Fitting an antibody to a bacterial HMA domain

This site on a bacterial HMA domain-containing protein poses a mixed chemical problem: greasy strand residues lie among charged and polar ones, so an antibody must cover the former without stranding the latter. All structures and binding effects here are computed, not measured.

Target: MKKMLYSIAYFVSVLVVMSCGKEVKTEKAIVKIPTSICGECANTIKTAVMKLDGIKNVDVNTDTKLAMIEFIPASVKVSEIEDAIVMSGYGANDKAANKEAFEKLPDCCRKEEK

Starting Fv: VH: QVQLVQSGAEVKKPGASVKVSCKASGYTFTDNRIHWVRQAPGQGLEYMGWISPRSGNTNYAQKFQGRVTMTRDTSISTVYMEVRRLRSDDTAVYYCATLSAETDVWGQGTLVTVSS VL: DIVMTQSPSSLSASVGDRVTITCRASQNVNDWLHWYQHEPGKAPKLLIYAASFLQGGVTSRFSGSGSGTDFTLTISTLQPEDFATYYCLQTKSLPYTFGGGTKVDIK

The predicted pose of the binder on its target:
């Protein structure tokens, strides 16, 4: 019984690898987030971007004021990622934050009016 | 133009204190933390810590905890870094910096020499 | 603290050579690894941020690669102005830490 379970588990692992042989092209983008200054800002931005289809990973660094986004370019464009960040109340590259969304941010994030 | 301008070189005796200023211009002062980095003669760059100009909050690397104090004066867009109980191995060039790709700005450096 | 180990500590190369410098982190720093050039008498200058992104105004002779713990800075065609010391910096976790530096001398 243990030998058969071990063999079955090995077979399943191999099959999963074979079925994942279809490569999905991903890219990384850096988005400048000039108004992000605290960890709460990072979570808001991550949550907003992760709602888009085709986002694989979002990593926000508030000290360097950058977001690294890994995405599937066939599914989502950088401009749509920027728009999601803007609609969450933060600037993104050359796009200004949505004013209404900015006003709803926590105090630590709202004092970055510019 | 974004700039960080530091106070001039200092010569101190062991046991004294030094306070280096770093004045920001060309950007909104409260938008970036100010980091301090030093380089002793013949050595690499050493990270010291940061201050948030917005809140006044600080974080010091463990090596400097208890000897270093960072403060700011938002009315003149200036941060200060003070090292107390100076030793000869505190001889270094001290830099303030934003450490941000959007705003990659360093002060010109302040040489602090600790000698008897 | 995350220890950043740079290799080599120094090297000599001729103008036109391809130069590679490596940086290894003691633990995962994701992509939050940056490369600085430091010339004597000047402030450090950012070359590459977030492992592989070229800073504005920096010549495309510089490139970066890697993620996680192993990172490489490449100078495709060394020029006389590239004589400097190069540092990696991780900004994943406080305290931030620099590598020990790589001094590049012209033969």

Numbering runs sequentially along each chain, and residues without a heavy-chain or light-chain label are the target's.

1. The first round combines heavy-chain S100→A/A101→V with light-chain F53→L. The serine hydrogen-bonds to T64's backbone, the alanine grazes T64 and L66, and the phenylalanine covers I30 and M68. The predicted outcome is a large affinity gain, making this the current lead. The new alanine makes little contact and the leucine keeps I30, while the valine meets L66 and pairs backbones with T64. That closer fit may explain the gain, though no replacement is isolated.

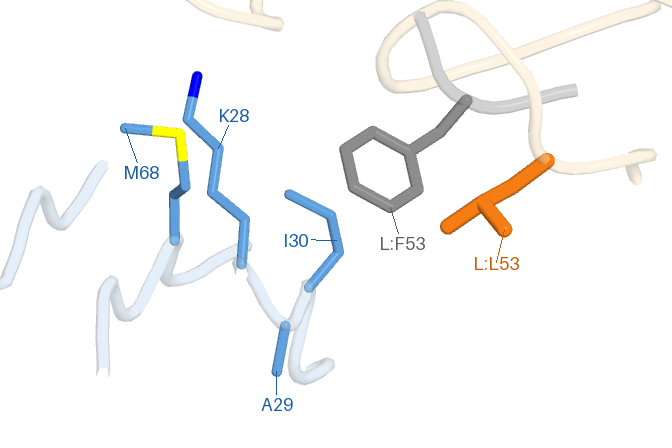
Light-chain F53→L near I30 and M68, with the old side chain gray, the new orange and target residues blue. Throughout, dashed lines are the polar contacts of just the one model drawn; the text goes by what most predictions agree on, which may be fewer bonds.

2. Light-chain N30→D replaces an amide that hydrogen-bonds to D59 and touches M68. According to the prediction, the variant binds better, and it becomes the current lead. The aspartate sits near the like-charged D59, so its own contacts do not explain the gain; light-chain W32 settling against N61 may contribute.

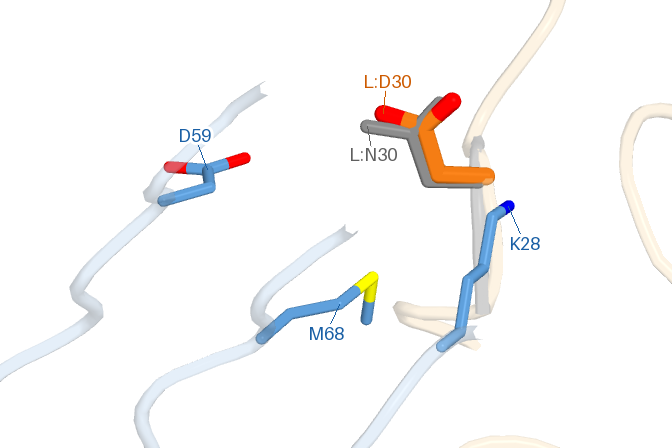
Light-chain N30→D with K28, D59 and M68.

3. Heavy-chain V101→A/light-chain W32→F shrinks two residues touching L66; the tryptophan also lies across D59, N61 and M68, hydrogen-bonding to D59. Modelled affinity is far lower, and the lead stands. Alanine retains the valine's contacts, but phenylalanine loses L66 and the hydrogen bond, suggesting that the indole's breadth and NH matter.

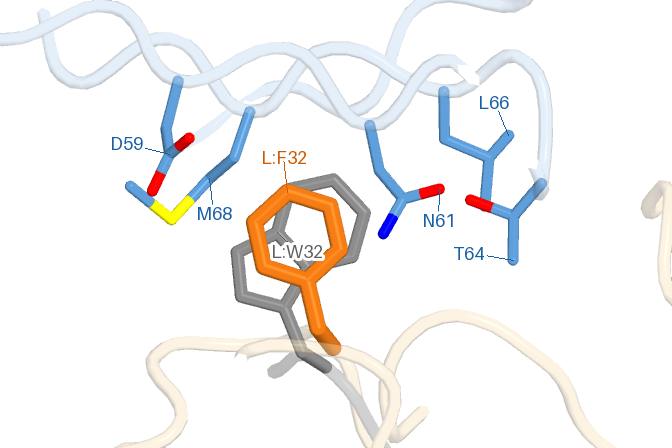
Light-chain W32→F with D59, N61, L66 and M68.

4. Heavy-chain R33→Y/light-chain L53→I changes an arginine salt-bridged to D63 and a leucine resting on I30. The predicted outcome is a loss of affinity, so neither is kept. Isoleucine still reaches I30, whereas tyrosine only brushes I37, C38 and D63. The missing salt bridge is the likelier cause.

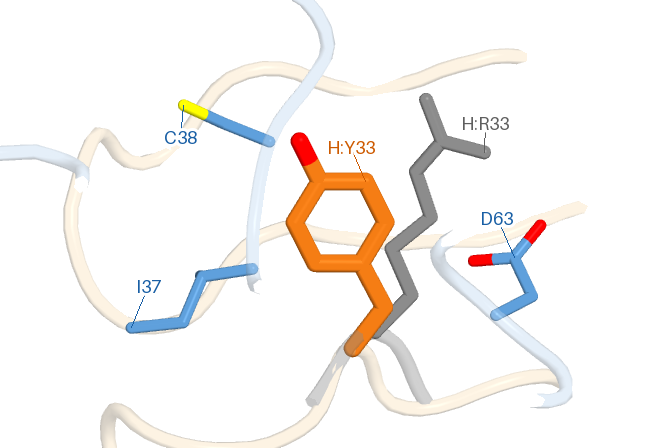
Heavy-chain R33→Y beside I37, C38 and D63.

5. Heavy-chain V101→L lengthens the residue that touches L66 and bonds to T64's backbone. The prediction has it binding far worse than the current lead. Leucine contacts both, but the backbone bond disappears, as does heavy-chain H35's hydrogen bond to D63. The extra bulk probably displaces the loop.

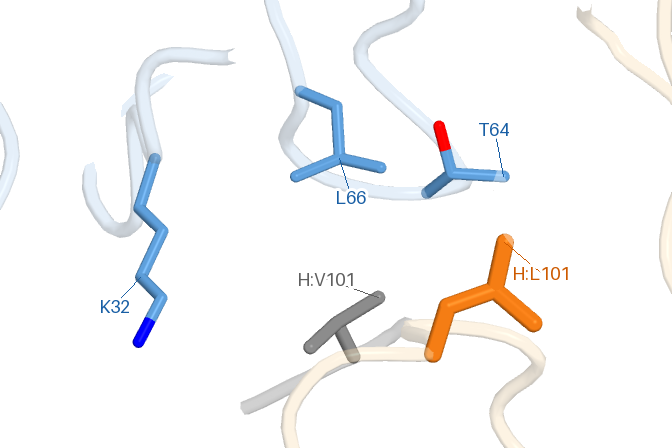
Heavy-chain V101→L with K32, T64 and L66.

6. Heavy-chain V101→A/T103→R comes with light-chain T91→S. The valine meets T64 and L66, the heavy-chain threonine has no stable partner, and the light-chain threonine touches T64 and bonds to N61. Computed affinity is far lower. The backbone bonds survive and arginine finds no partner, but alanine loses L66 and serine T64, so thinner packing may be responsible.

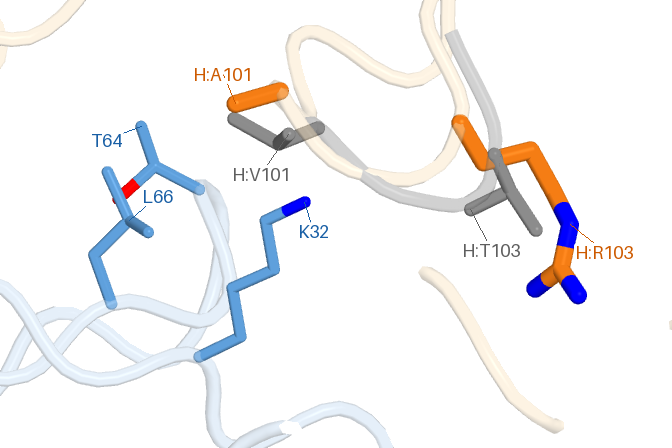
Heavy-chain V101→A/T103→R with K32, T64 and L66.

7. Heavy-chain D104→N/light-chain L94→Q alters two residues without lasting target contact. The predicted outcome is a gain of affinity, and both enter the current lead. Glutamine merely skims D63 and asparagine stays clear, yet heavy-chain A100 now pairs backbones with D63 and touches K65. The benefit looks indirect, perhaps a resettling of CDR-H3.

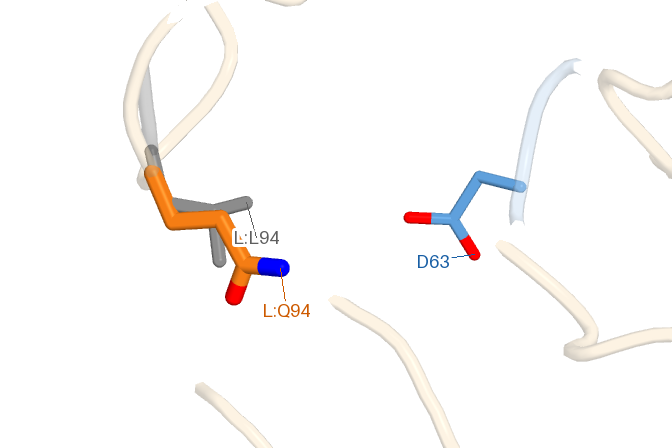
Light-chain L94→Q beside D63.

8. Light-chain A50→R replaces a methyl group lying against I30. According to the prediction, binding is far worse, so alanine stays. The variant cannot be placed reliably, leaving no contacts to interpret; plausibly, a long charged side chain does not fit against this hydrophobic patch.

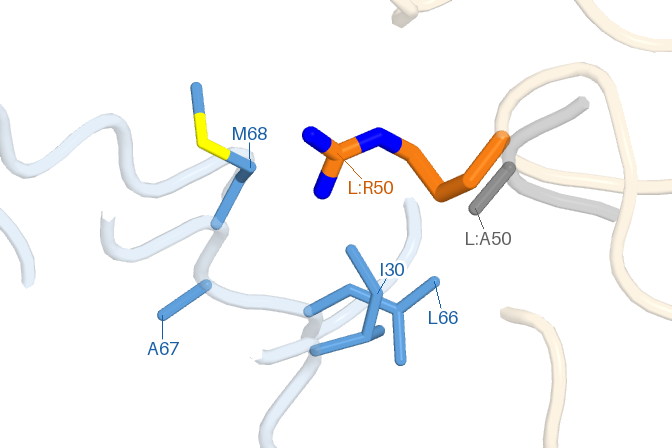
Light-chain A50→R with I30, L66 and M68.

9. Heavy-chain A100→H/light-chain W32→F changes the alanine at D63 and K65 and the tryptophan spanning D59, N61, L66 and M68. Expected affinity is lower than the current lead's. Histidine keeps the alanine's contacts and adds P34. Phenylalanine again loses L66 and the D59 bond, and light-chain D31 releases K28 and M68, which casts suspicion on the ring change without isolating it.

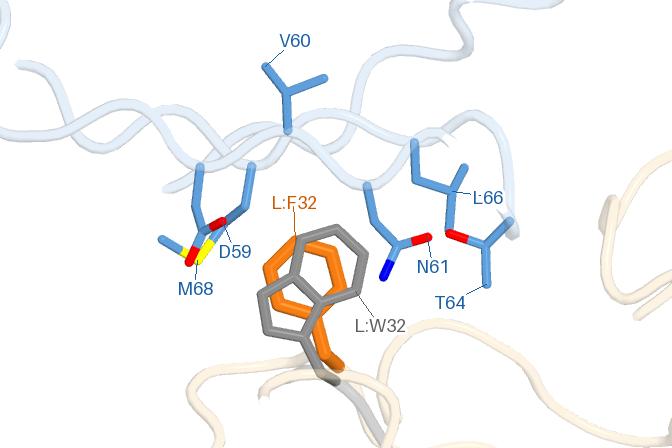
Light-chain W32→F among D59, N61, L66 and M68.

10. Heavy-chain L99→M accompanies light-chain A50→G/Y96→F. The leucine grazes D63 and T64, the alanine touches I30, and the tyrosine hydrogen-bonds to N61 and D63. The predicted outcome is a large loss of affinity. Methionine changes little, glycine nearly lets go of I30, and phenylalanine stays against D63 without either bond. The missing hydroxyl and methyl are both plausible causes.

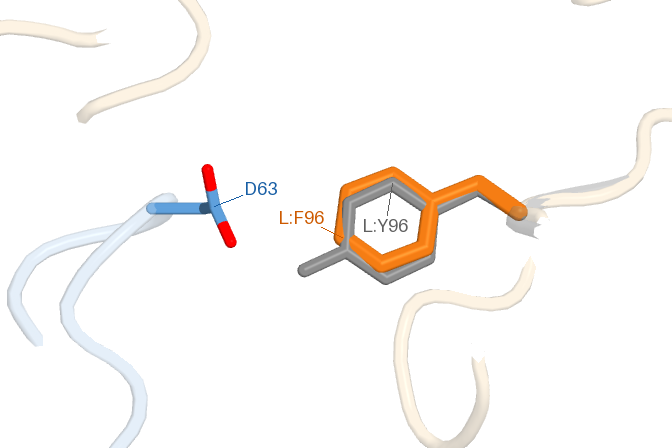
Light-chain Y96→F beside D63, with the old binder superposed on the new pose.

11. Heavy-chain T30→R replaces a threonine just within reach of I37. In the prediction it binds about as well as the current lead, and it is not kept. Arginine only brushes E112, suggesting a peripheral position.

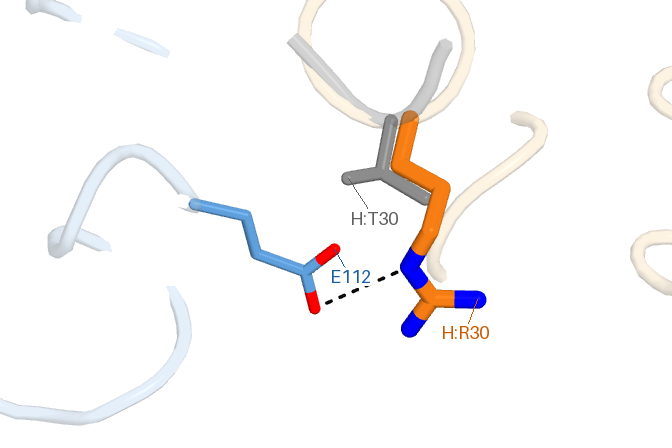
Heavy-chain T30→R near E112.

12. Heavy-chain A100→L joins light-chain T91→Y/K92→T. The alanine bonds to D63's backbone, the threonine meets N61 and T64, and the lysine salt-bridges D59. Modelled affinity is far lower. Tyrosine adds packing against N61, but the salt bridge goes, along with both CDR-H3 backbone bonds to D63 and T64. These polar losses probably outweigh the added surface.

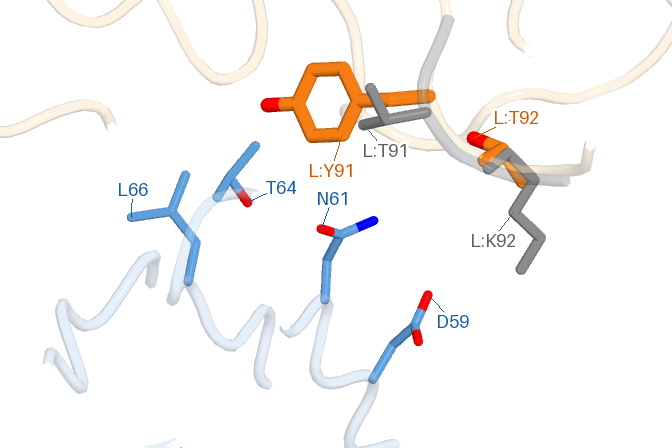
Light-chain T91→Y/K92→T with D59, N61 and T64.

13. Heavy-chain A100→S restores the starting residue where alanine meets D63 and K65. The predicted outcome is essentially unchanged affinity, and alanine stays. Serine keeps those contacts and adds T64, while heavy-chain E102 loses its salt bridge to K32. Either small residue seems acceptable.

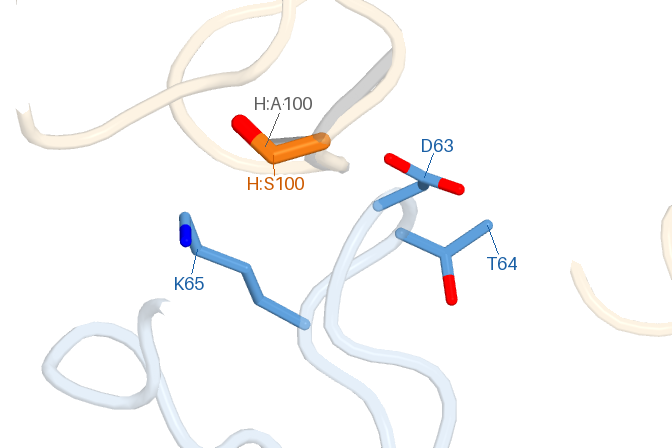
Heavy-chain A100→S with D63, T64 and K65.

14. Heavy-chain D31→Y comes with light-chain W32→Q/T91→Q. The aspartate salt-bridges K111, the tryptophan covers D59, N61, L66 and M68, and the threonine meets N61 and T64. According to the prediction, binding is far worse. Tyrosine trades the bridge for packing, light-chain Q91 preserves the threonine's contacts, and light-chain Q32 bonds to D59 and N61 but leaves L66. Light-chain D31 also loses its K28 bridge. Hydrogen bonding apparently cannot repay the lost cover and charge pairs.

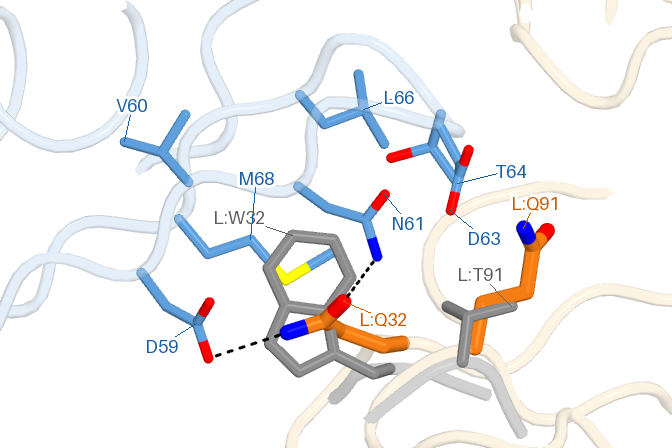
Light-chain W32→Q/T91→Q with D59, N61, T64, L66 and M68.

15. Heavy-chain R33→L replaces only the arginine paired with D63. Computed affinity is lower than the current lead's. Leucine still touches D63 but cannot form the salt bridge, and several other contacts lapse. Together with round 4, this argues for positive charge here.

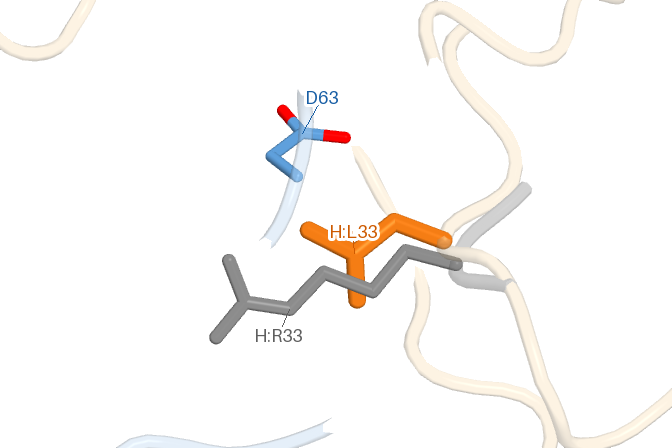
Heavy-chain R33→L beside D63.

16. Heavy-chain A100→N accompanies light-chain D31→R/T91→Y. The alanine meets D63 and K65, the aspartate salt-bridges K28, and the threonine contacts N61 and T64. The predicted outcome is a loss of affinity, so the lead stands. Asparagine preserves the alanine's contacts, tyrosine leans on N61 in place of light-chain W32, and arginine lies against I30 and M68. Reversing the charge beside K28 is a likely cost.

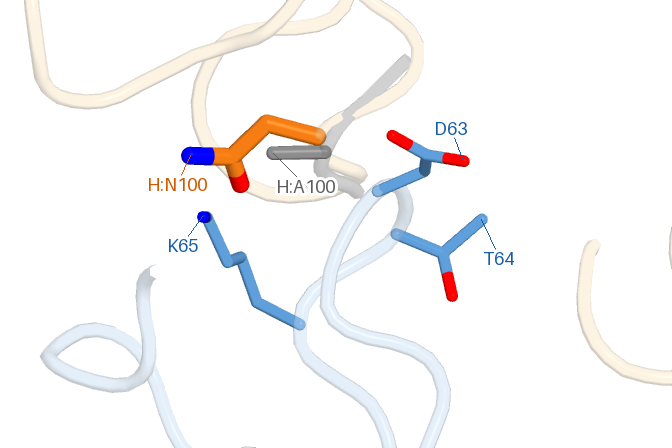
Heavy-chain A100→N with D63, T64 and K65.

The best design is the round 7 lead, carrying heavy-chain S100→A/A101→V/D104→N and light-chain N30→D/F53→L/L94→Q. Its interface is confidently modelled, and it is predicted to bind far better than the start.

Final Fv: VH: QVQLVQSGAEVKKPGASVKVSCKASGYTFTDNRIHWVRQAPGQGLEYMGWISPRSGNTNYAQKFQGRVTMTRDTSISTVYMEVRRLRSDDTAVYYCATLAVETNVWGQGTLVTVSS VL: DIVMTQSPSSLSASVGDRVTITCRASQNVDDWLHWYQHEPGKAPKLLIYAASLLQGGVTSRFSGSGSGTDFTLTISTLQPEDFATYYCLQTKSQPYTFGGGTKVDIK

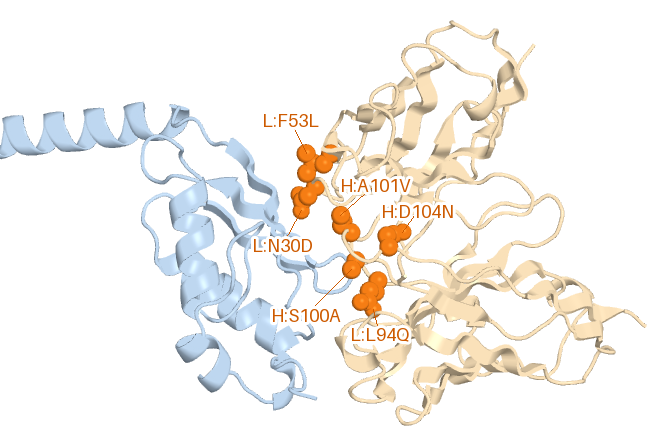
The final complex, target pale blue and binder pale orange, with side chains that differ from the start as orange spheres.

The predictions favor a close polar fit around the target's D63–T64 loop and neighboring N61: arginine at heavy-chain 33, hydrogen bonds from heavy-chain H35 and light-chain Y96, and backbone pairing through alanine or serine at heavy-chain 100 and valine at heavy-chain 101. Over I30, L66 and M68, they favor tryptophan at light-chain 32, alanine at light-chain 50 and probably leucine at light-chain 53, flanked by light-chain D31 and K92 pairing with the target's K28 and D59. Single replacements argue against leucine at heavy-chain 33 or 101 and arginine at light-chain 50. Less certainly, combined replacements argue against shrinking the tryptophan, removing the tyrosine hydroxyl or breaking the flanking salt bridges.